# Mutating a nanobody against a lipocalin-like domain

The target is a lipocalin-like domain from Olivibacter domesticus, possibly one part of a larger protein.

Target sequence: MFETKNIMLKYLQVTALFLVFTSCGKDEIEHQNGYAPSYAELAGKWYTTKIKIGDKFTTNIDSCNLTSYLQFETQGQYADENQCTGLGFIGRFTLDNNIITCTDNRGIVTYKVLHFKDDDAIFYKTNFDGAETEFQIERR

The binding site lies mostly on β-strands. It has a polar stretch around Q71, E73 and Q77, the charged residues K45 and E81, and a glycine-rich run from G86 to R92 that includes the hydrophobic L87, F89 and I90. Loops add Q75, Q83 and N105.

The binder is a nanobody of 113 residues, numbered sequentially along the chain rather than by an antibody scheme.

Starting sequence: QVQLQESGGGLVQAGGSLRLSCAASGNTDDIRILGWYRQAPGKEREFVAAINLNGKTNYADSVKGRFTISRDNAKNTVYLQMNSLKPEDTAVYYCASNFGDYWGQGTQVTVSS

A model of the two together, with the target as the first chain:
Amino acid sequence: MFETKNIMLKYLQVTALFLVFTSCGKDEIEHQNGYAPSYAELAGKWYTTKIKIGDKFTTNIDSCNLTSYLQFETQGQYADENQCTGLGFIGRFTLDNNIITCTDNRGIVTYKVLHFKDDDAIFYKTNFDGAETEFQIERR
Amino acid sequence: QVQLQESGGGLVQAGGSLRLSCAASGNTDDIRILGWYRQAPGKEREFVAAINLNGKTNYADSVKGRFTISRDNAKNTVYLQMNSLKPEDTAVYYCASNFGDYWGQGTQVTVSS
Repeated sequence: MFETKNIMLKYLQVTALFLVFTSCGKDEIEHQNGYAPSYAELAGKWYTTKIKIGDKFTTNIDSCNLTSYLQFETQGQYADENQCTGLGFIGRFTLDNNIITCTDNRGIVTYKVLHFKDDDAIFYKTNFDGAETEFQIERR
Repeated sequence: QVQLQESGGGLVQAGGSLRLSCAASGNTDDIRILGWYRQAPGKEREFVAAINLNGKTNYADSVKGRFTISRDNAKNTVYLQMNSLKPEDTAVYYCASNFGDYWGQGTQVTVSS
């Protein structure tokens, strides 16, 4: 009678520890630094939510830019639409690992994917004139 | 609501030409890109060409140099001039807004050898 209580207590402690170990590591490992999205995963309209200034992301973005978007489609169609100016650019893109290479009449623009999870991403843009911008982007 | 209405499809011999038209009506204020897709029997729908409000164009490699897209912004109409047609161009051609927000009903293009 007394030994059965002690055995059950030891079993419960081992089971709890085992369950904690099996559940803990998964969500923290999903940091996607260098993630290579597929065309299907990238497809859609992506809206800038924050830009990086110095070492910090800020939401200090002109309101008309909140409706501007970057669009990718599964057959390599690309658009960069600025709804503040009404100017837009369309072209083609390719994927090579985590680098999106877009070509339009301005030249080549690249986006390096630094983070990608569901509908949220961080892109590092190198513009056709060499300007570099890191930004947080959301698919809607 | 946006309505897209294609016209200009038909039967043409290889090496011939056709001109497709697509008129957009309804709430067209949000249309920035007009374009053409095509679907041959047993194949996936494929991108053909697109043009934005600024007149910038993009073409699939398979049609570049043979097809020309243009638009009349006052009429909300997009055109596809198809030259040097090949039997491989045989498909139903669809007009689309903003890479697929709205779709037309399609127009058949048949290129005979």

All structures here are computed, and every verdict on binding is a prediction from the modeled interface, not a measurement. Each step mutates the best design so far, called the reference, and is compared with it. Mutations always refer to the binder.

## Step 1: F99L

What happens when leucine replaces phenylalanine in CDR3? The mutation is predicted to be harmless, with no clear gain, so the reference stays. F99 lies against target Q71, E73, Q77 and A79, and the smaller leucine keeps all but A79. Elsewhere, binder N58 gains a hydrogen bond to the target's G91 backbone, while binder F47 stops packing against target Q75. An aromatic ring seems unnecessary here.

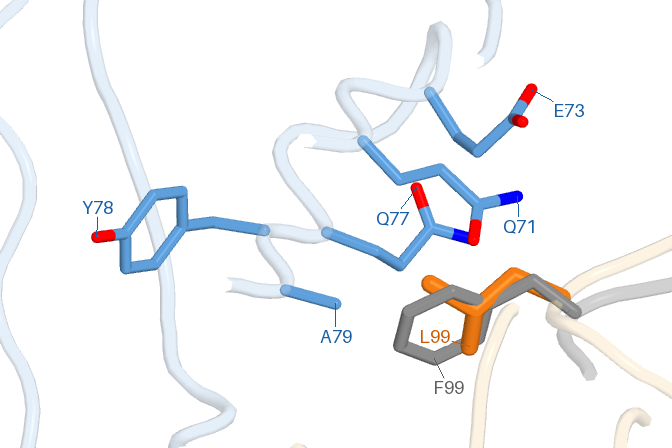
F99L, with the old side chain gray, the new one orange, and target Q71, E73, Q77, Y78 and A79 blue. Each close-up shows one of several predicted models, with close polar atoms joined by dashes; the text follows the consensus of the predictions, so the two can differ.

## Step 2: A50G

Does a single methyl group in CDR2 matter? Removing it is predicted to be very harmful. A50 only grazes target I90, yet with glycine the complex cannot be modeled reliably. So light a contact hardly explains this; glycine may instead loosen the nanobody's own structure.

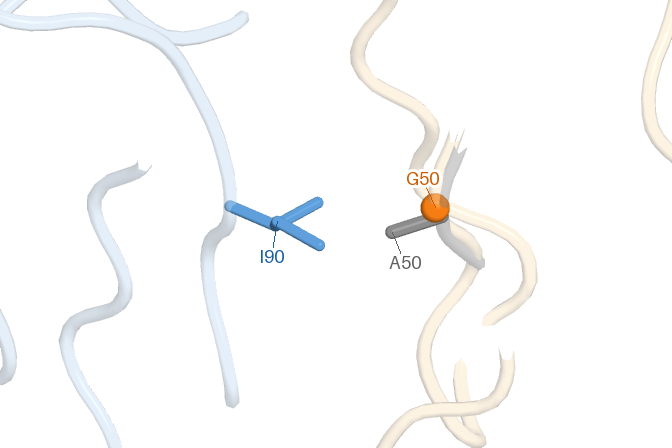
A50G beside target I90.

## Step 3: I33V

How does a shorter branched side chain fare in CDR1? This is also predicted to be very harmful. I33 sits at the edge of contact with target A79, E81 and I90, and the valine variant finds no convincing placement. Isoleucine's extra carbon may fill a small gap, though the contacts do not establish that.

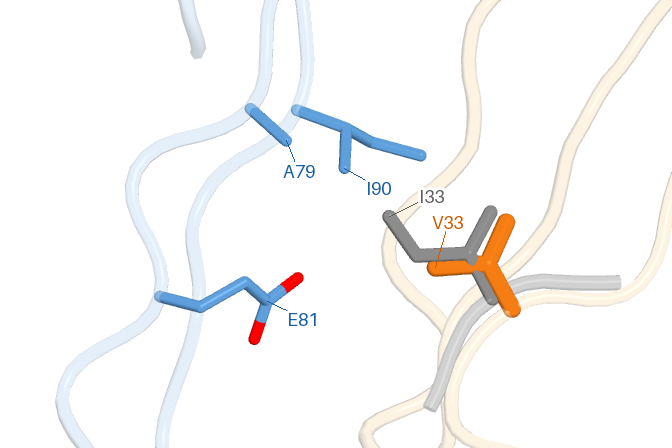
I33V near target A79, E81 and I90.

## Step 4: N54Y

What does a tyrosine do at this CDR2 position? It is predicted to be harmful. N54 hydrogen-bonds to the backbone of target G88. Tyrosine bonds to the G86 backbone instead and rests against G86, L87 and G88. It touches more of the target yet fares worse, perhaps because its bulky ring sits awkwardly on this stretch.

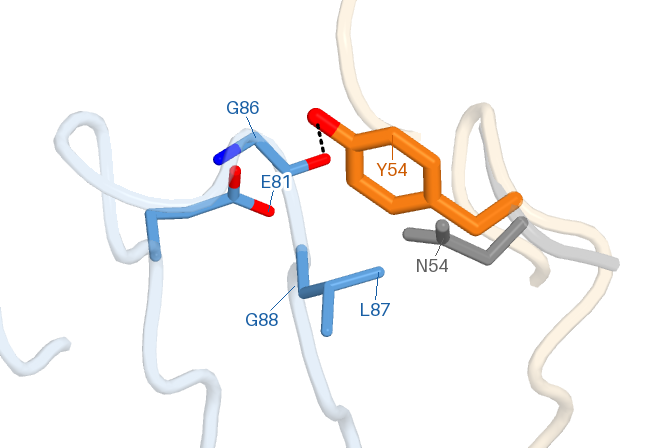
N54Y with target E81, G86, L87 and G88.

## Step 5: T57V + N98H

What follows from valine in CDR2 together with histidine in CDR3? The pair is predicted to be highly harmful. Binder T57 just brushes target I90, as binder N98 does target Q71, but the variant has no dependable binding arrangement. These faint contacts do not explain the loss, and neither mutation can be singled out.

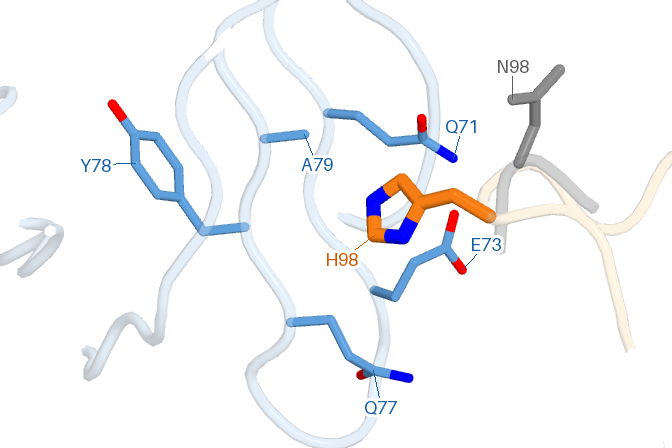
N98H laid onto the earlier design's pose, with target Q71, E73, Q77, Y78 and A79.

## Step 6: K56V + F99K

And if CDR2 gives up a lysine while CDR3 gains one? Together the mutations are predicted to be very harmful, leaving the binder's position uncertain. K56 had rested against target N105, and F99 had covered the patch around target Q71 and E73. Burying a charge there could be costly even with a glutamate nearby, but the valine may contribute too.

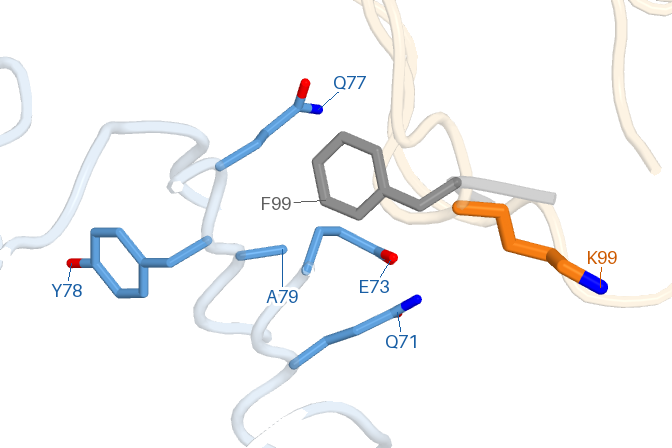
F99K among target Q71, E73, Q77, Y78 and A79.

## Step 7: N98L + F99Q

Can neighboring CDR3 positions trade polar and hydrophobic character? The exchange is predicted to be severely harmful, and no credible complex emerges. Leucine replaces an asparagine that only skims target Q71, while glutamine replaces the ring covering Q71, E73, Q77 and A79. Losing hydrophobic cover at binder position 99 is a plausible cause, though this step does not isolate it.

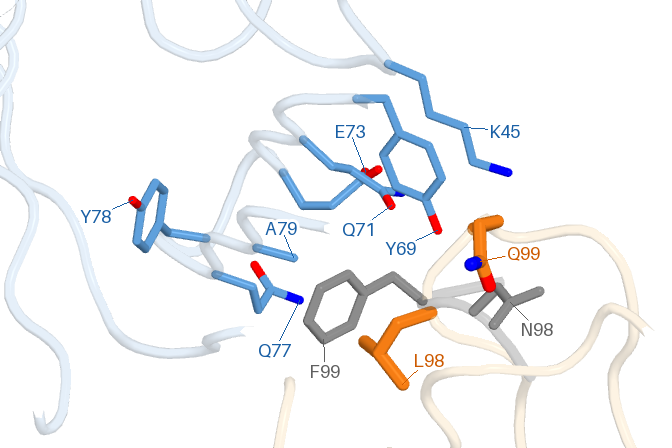
N98L + F99Q laid onto the earlier design's pose, with target K45, Y69, Q71, E73, Q77, Y78 and A79.

## Step 8: N52A

What comes of trimming this CDR2 asparagine to alanine? The change is predicted to be very harmful. N52 hydrogen-bonds to the backbone of target G88, which alanine's side chain cannot do, and the variant does not settle reliably on the target. Glycine leaves its backbone accessible, and a short amide reaching it probably helps anchor CDR2.

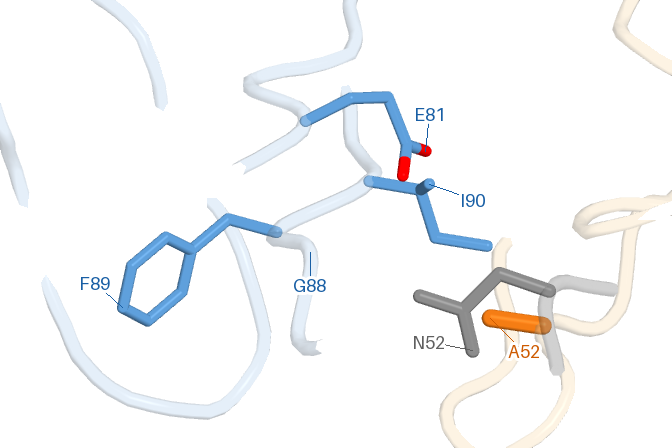
N52A near target E81, G88, F89 and I90.

## Step 9: D101G

How does CDR3 respond when aspartate becomes glycine? This mutation is predicted to be strongly harmful. D101 forms a salt bridge with target K45, and without it the modeled placement becomes unreliable. The charge pair probably matters, although glycine could also make the loop too flexible.

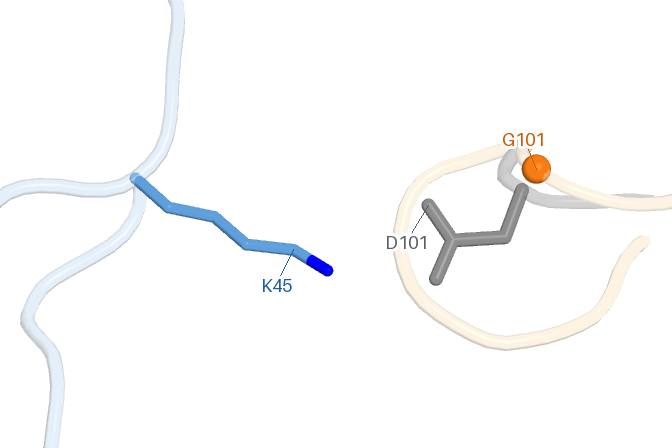
D101G laid onto the earlier design's pose, with target K45.

## Step 10: A50L + D101R

What about larger side chains at both positions? The combination is predicted to be very harmful and yields no trustworthy complex. Arginine puts a positive charge where aspartate paired with target K45, so repulsion is likely. Leucine may also crowd the space beside target I90, and the two effects cannot be separated.

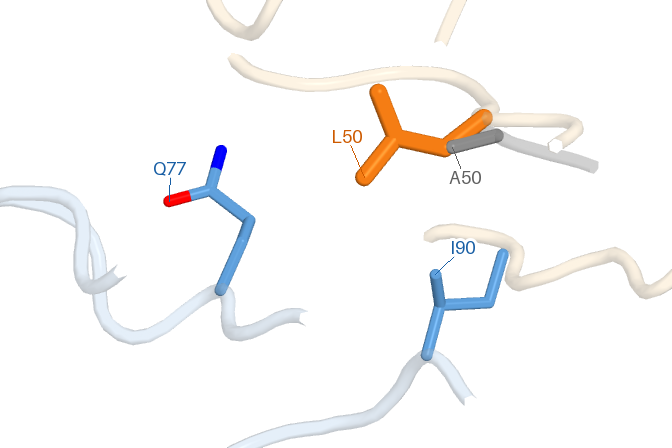
A50L with target Q77 and I90.

## Step 11: K56N

What does asparagine do in place of the CDR2 lysine? It is predicted to be helpful, and this variant becomes the reference. K56 lay against target N105, whereas N56 lightly touches G88, F89, I90 and N105. No new strong contact explains the gain. A short, neutral side chain may simply be easier to accommodate than a long, charged one.

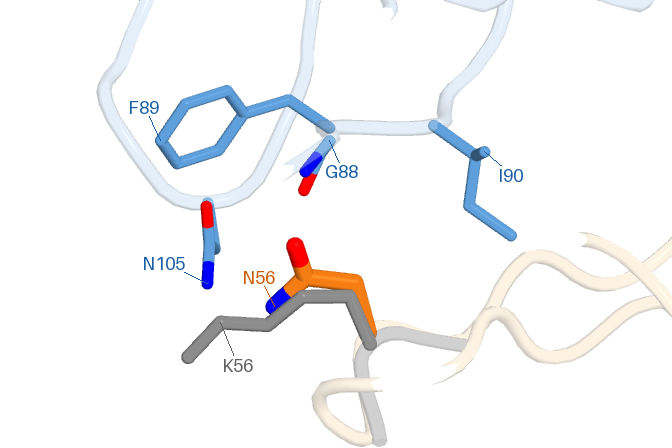
K56N near target G88, F89, I90 and N105.

## Step 12: N54G

With K56N in place, what if position 54 has no side chain? Glycine is predicted to be harmless, but no better, and is not kept. In this reference, N54 rests on target L87 and hydrogen-bonds to the G88 backbone; glycine makes no lasting contact. That bond therefore looks dispensable, suggesting that tyrosine's trouble in step 4 came from its bulk.

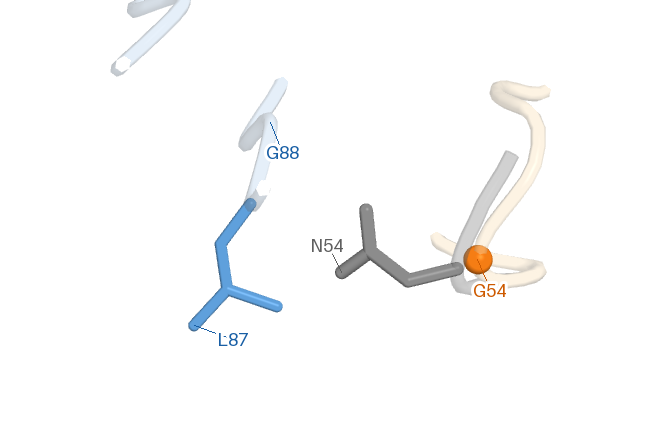
N54G with target L87 and G88.

## Step 13: Y59I

How does isoleucine compare with tyrosine at the end of CDR2? The swap is predicted to be neutral, leaving the reference unchanged. Y59 only grazes target R92, and isoleucine has no persistent contact, while binder N58 picks up a hydrogen bond to the target's G91 backbone. The ring appears to add little.

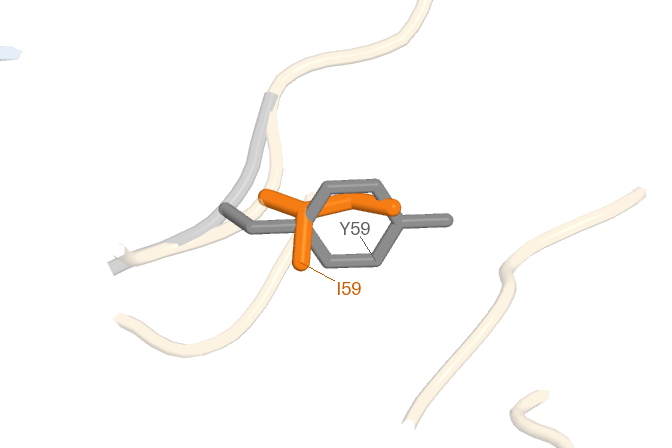
Y59I, with no target residue close enough to be drawn.

## Step 14: F99N

What does a small amide do at position 99? It is predicted to be very harmful. The ring that covered target Q71, E73, Q77 and A79 is gone, and no reliable complex forms in the model. This single mutation supports the suspicion from steps 6 and 7: polar though the patch is, it seems to favor a hydrophobic partner, perhaps lying along the carbon portions of its side chains.

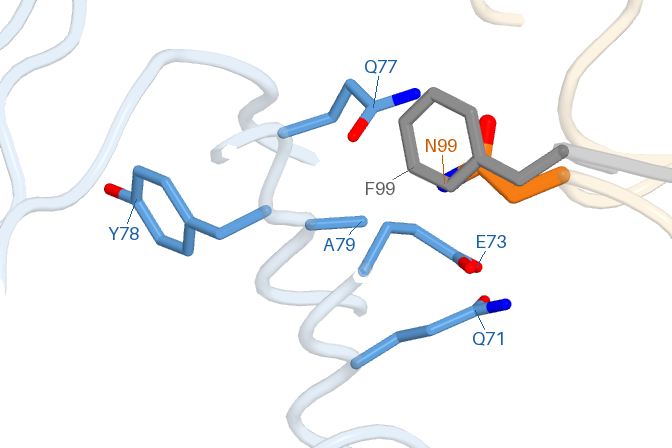
F99N among target Q71, E73, Q77, Y78 and A79.

## Step 15: F99L

How does leucine fare at position 99 when the binder carries K56N? This time it is predicted to be helpful, and the reference becomes K56N + F99L. Leucine keeps contact with target Q71 and E73 but gives up Q77 and A79, so the contacts do not explain the gain. The contrast with step 1 suggests that a mutation's value can depend on the rest of the binder.

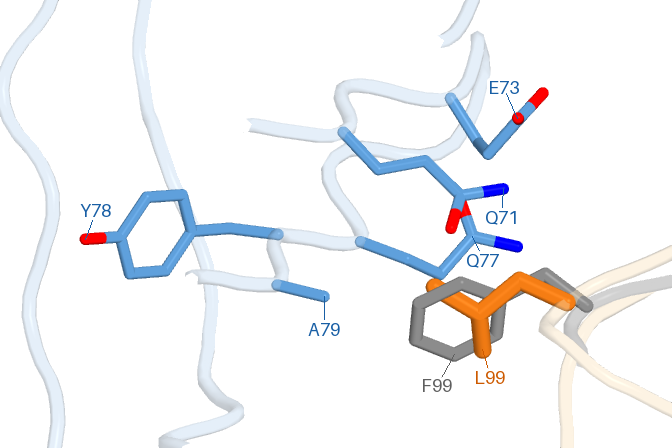
F99L with target Q71, E73, Q77, Y78 and A79.

## Step 16: R32Y + N98K

What results from tyrosine in CDR1 and lysine in CDR3? The pair is predicted to be severely harmful, with no convincing placement on the target. Binder R32 had packed against target E81 and formed a salt bridge that tyrosine cannot replace. Binder N98 had a backbone hydrogen bond to target Q71, which lysine could in principle keep. The lost charge pair is a likely cause, but remains unproven.

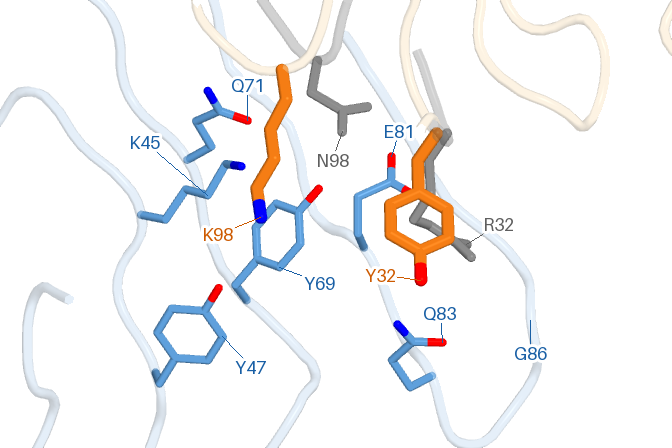
R32Y + N98K laid onto the earlier design's pose, with target K45, Y47, Y69, Q71, E81, Q83 and G86.

## Step 17: N54Q + N58L

What do glutamine and leucine bring to CDR2? Together they are predicted to be helpful, and both enter the reference. Q54 preserves the contact with target L87 and the hydrogen bond to the G88 backbone. L58 gives up asparagine's bond to the target's G91 backbone but extends its packing from I90 and G91 to Q77 and R92. Meanwhile, binder Y37 loses its hydrogen bond to target Q77, and binder N56 stops packing against target F89. Broader hydrophobic cover may outweigh these losses, though neither mutation is tested alone.

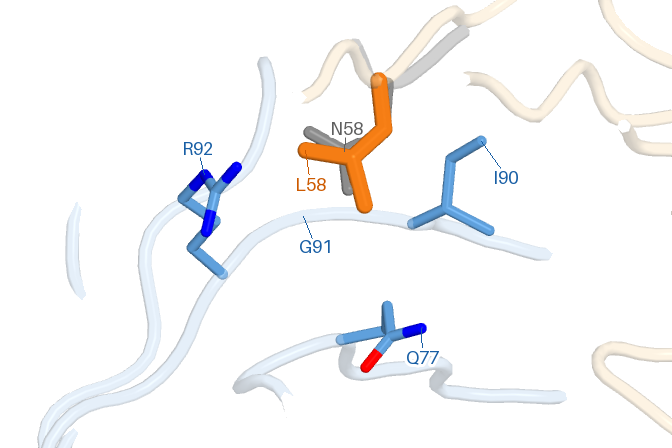
N58L with target Q77, I90, G91 and R92.

## What this target wants from a binder

The best design carries N54Q + K56N + N58L + F99L. Its modeled interface is confident, and it is predicted to bind far better than the starting nanobody.

Final sequence: QVQLQESGGGLVQAGGSLRLSCAASGNTDDIRILGWYRQAPGKEREFVAAINLQGNTLYADSVKGRFTISRDNAKNTVYLQMNSLKPEDTAVYYCASNLGDYWGQGTQVTVSS

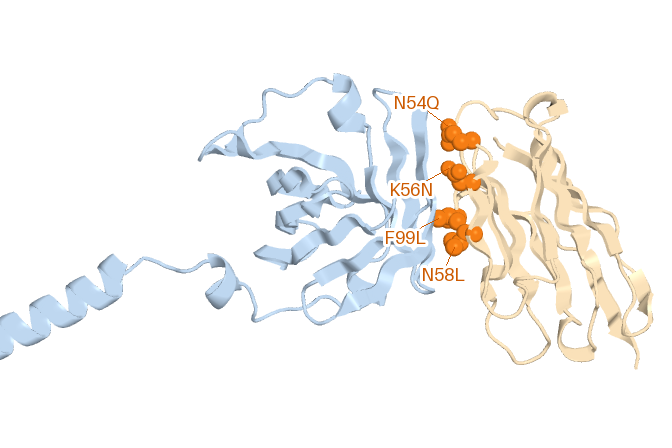
The whole final complex, with the target pale blue, the binder pale orange and the side chains that differ from the start as orange spheres.

The predictions favor keeping two salt bridges, from binder R32 to target E81 and from binder D101 to target K45, along with the hydrogen bond from binder N52 to the target's G88 backbone. Backbone hydrogen bonds complete the modeled interface: binder R45 and F47 to target Q75, binder Y59 to target R92, and binder N98 to target Q71.

They also favor a hydrophobic side chain at binder position 99, over target Q71 and E73, with leucine preferred once K56N is present. Around target I90, they support keeping binder I33 and A50 and choosing asparagine over lysine at 56. Leucine at 58 and glutamine at 54 are favored as a pair.

The changes to avoid, by these predictions, are polar or charged residues at binder position 99, tyrosine at 54, trimming I33, A50 or N52, and removing either salt bridge. Every variant that changes N98 also fares poorly, though always with a second mutation, so asparagine is the cautious choice there.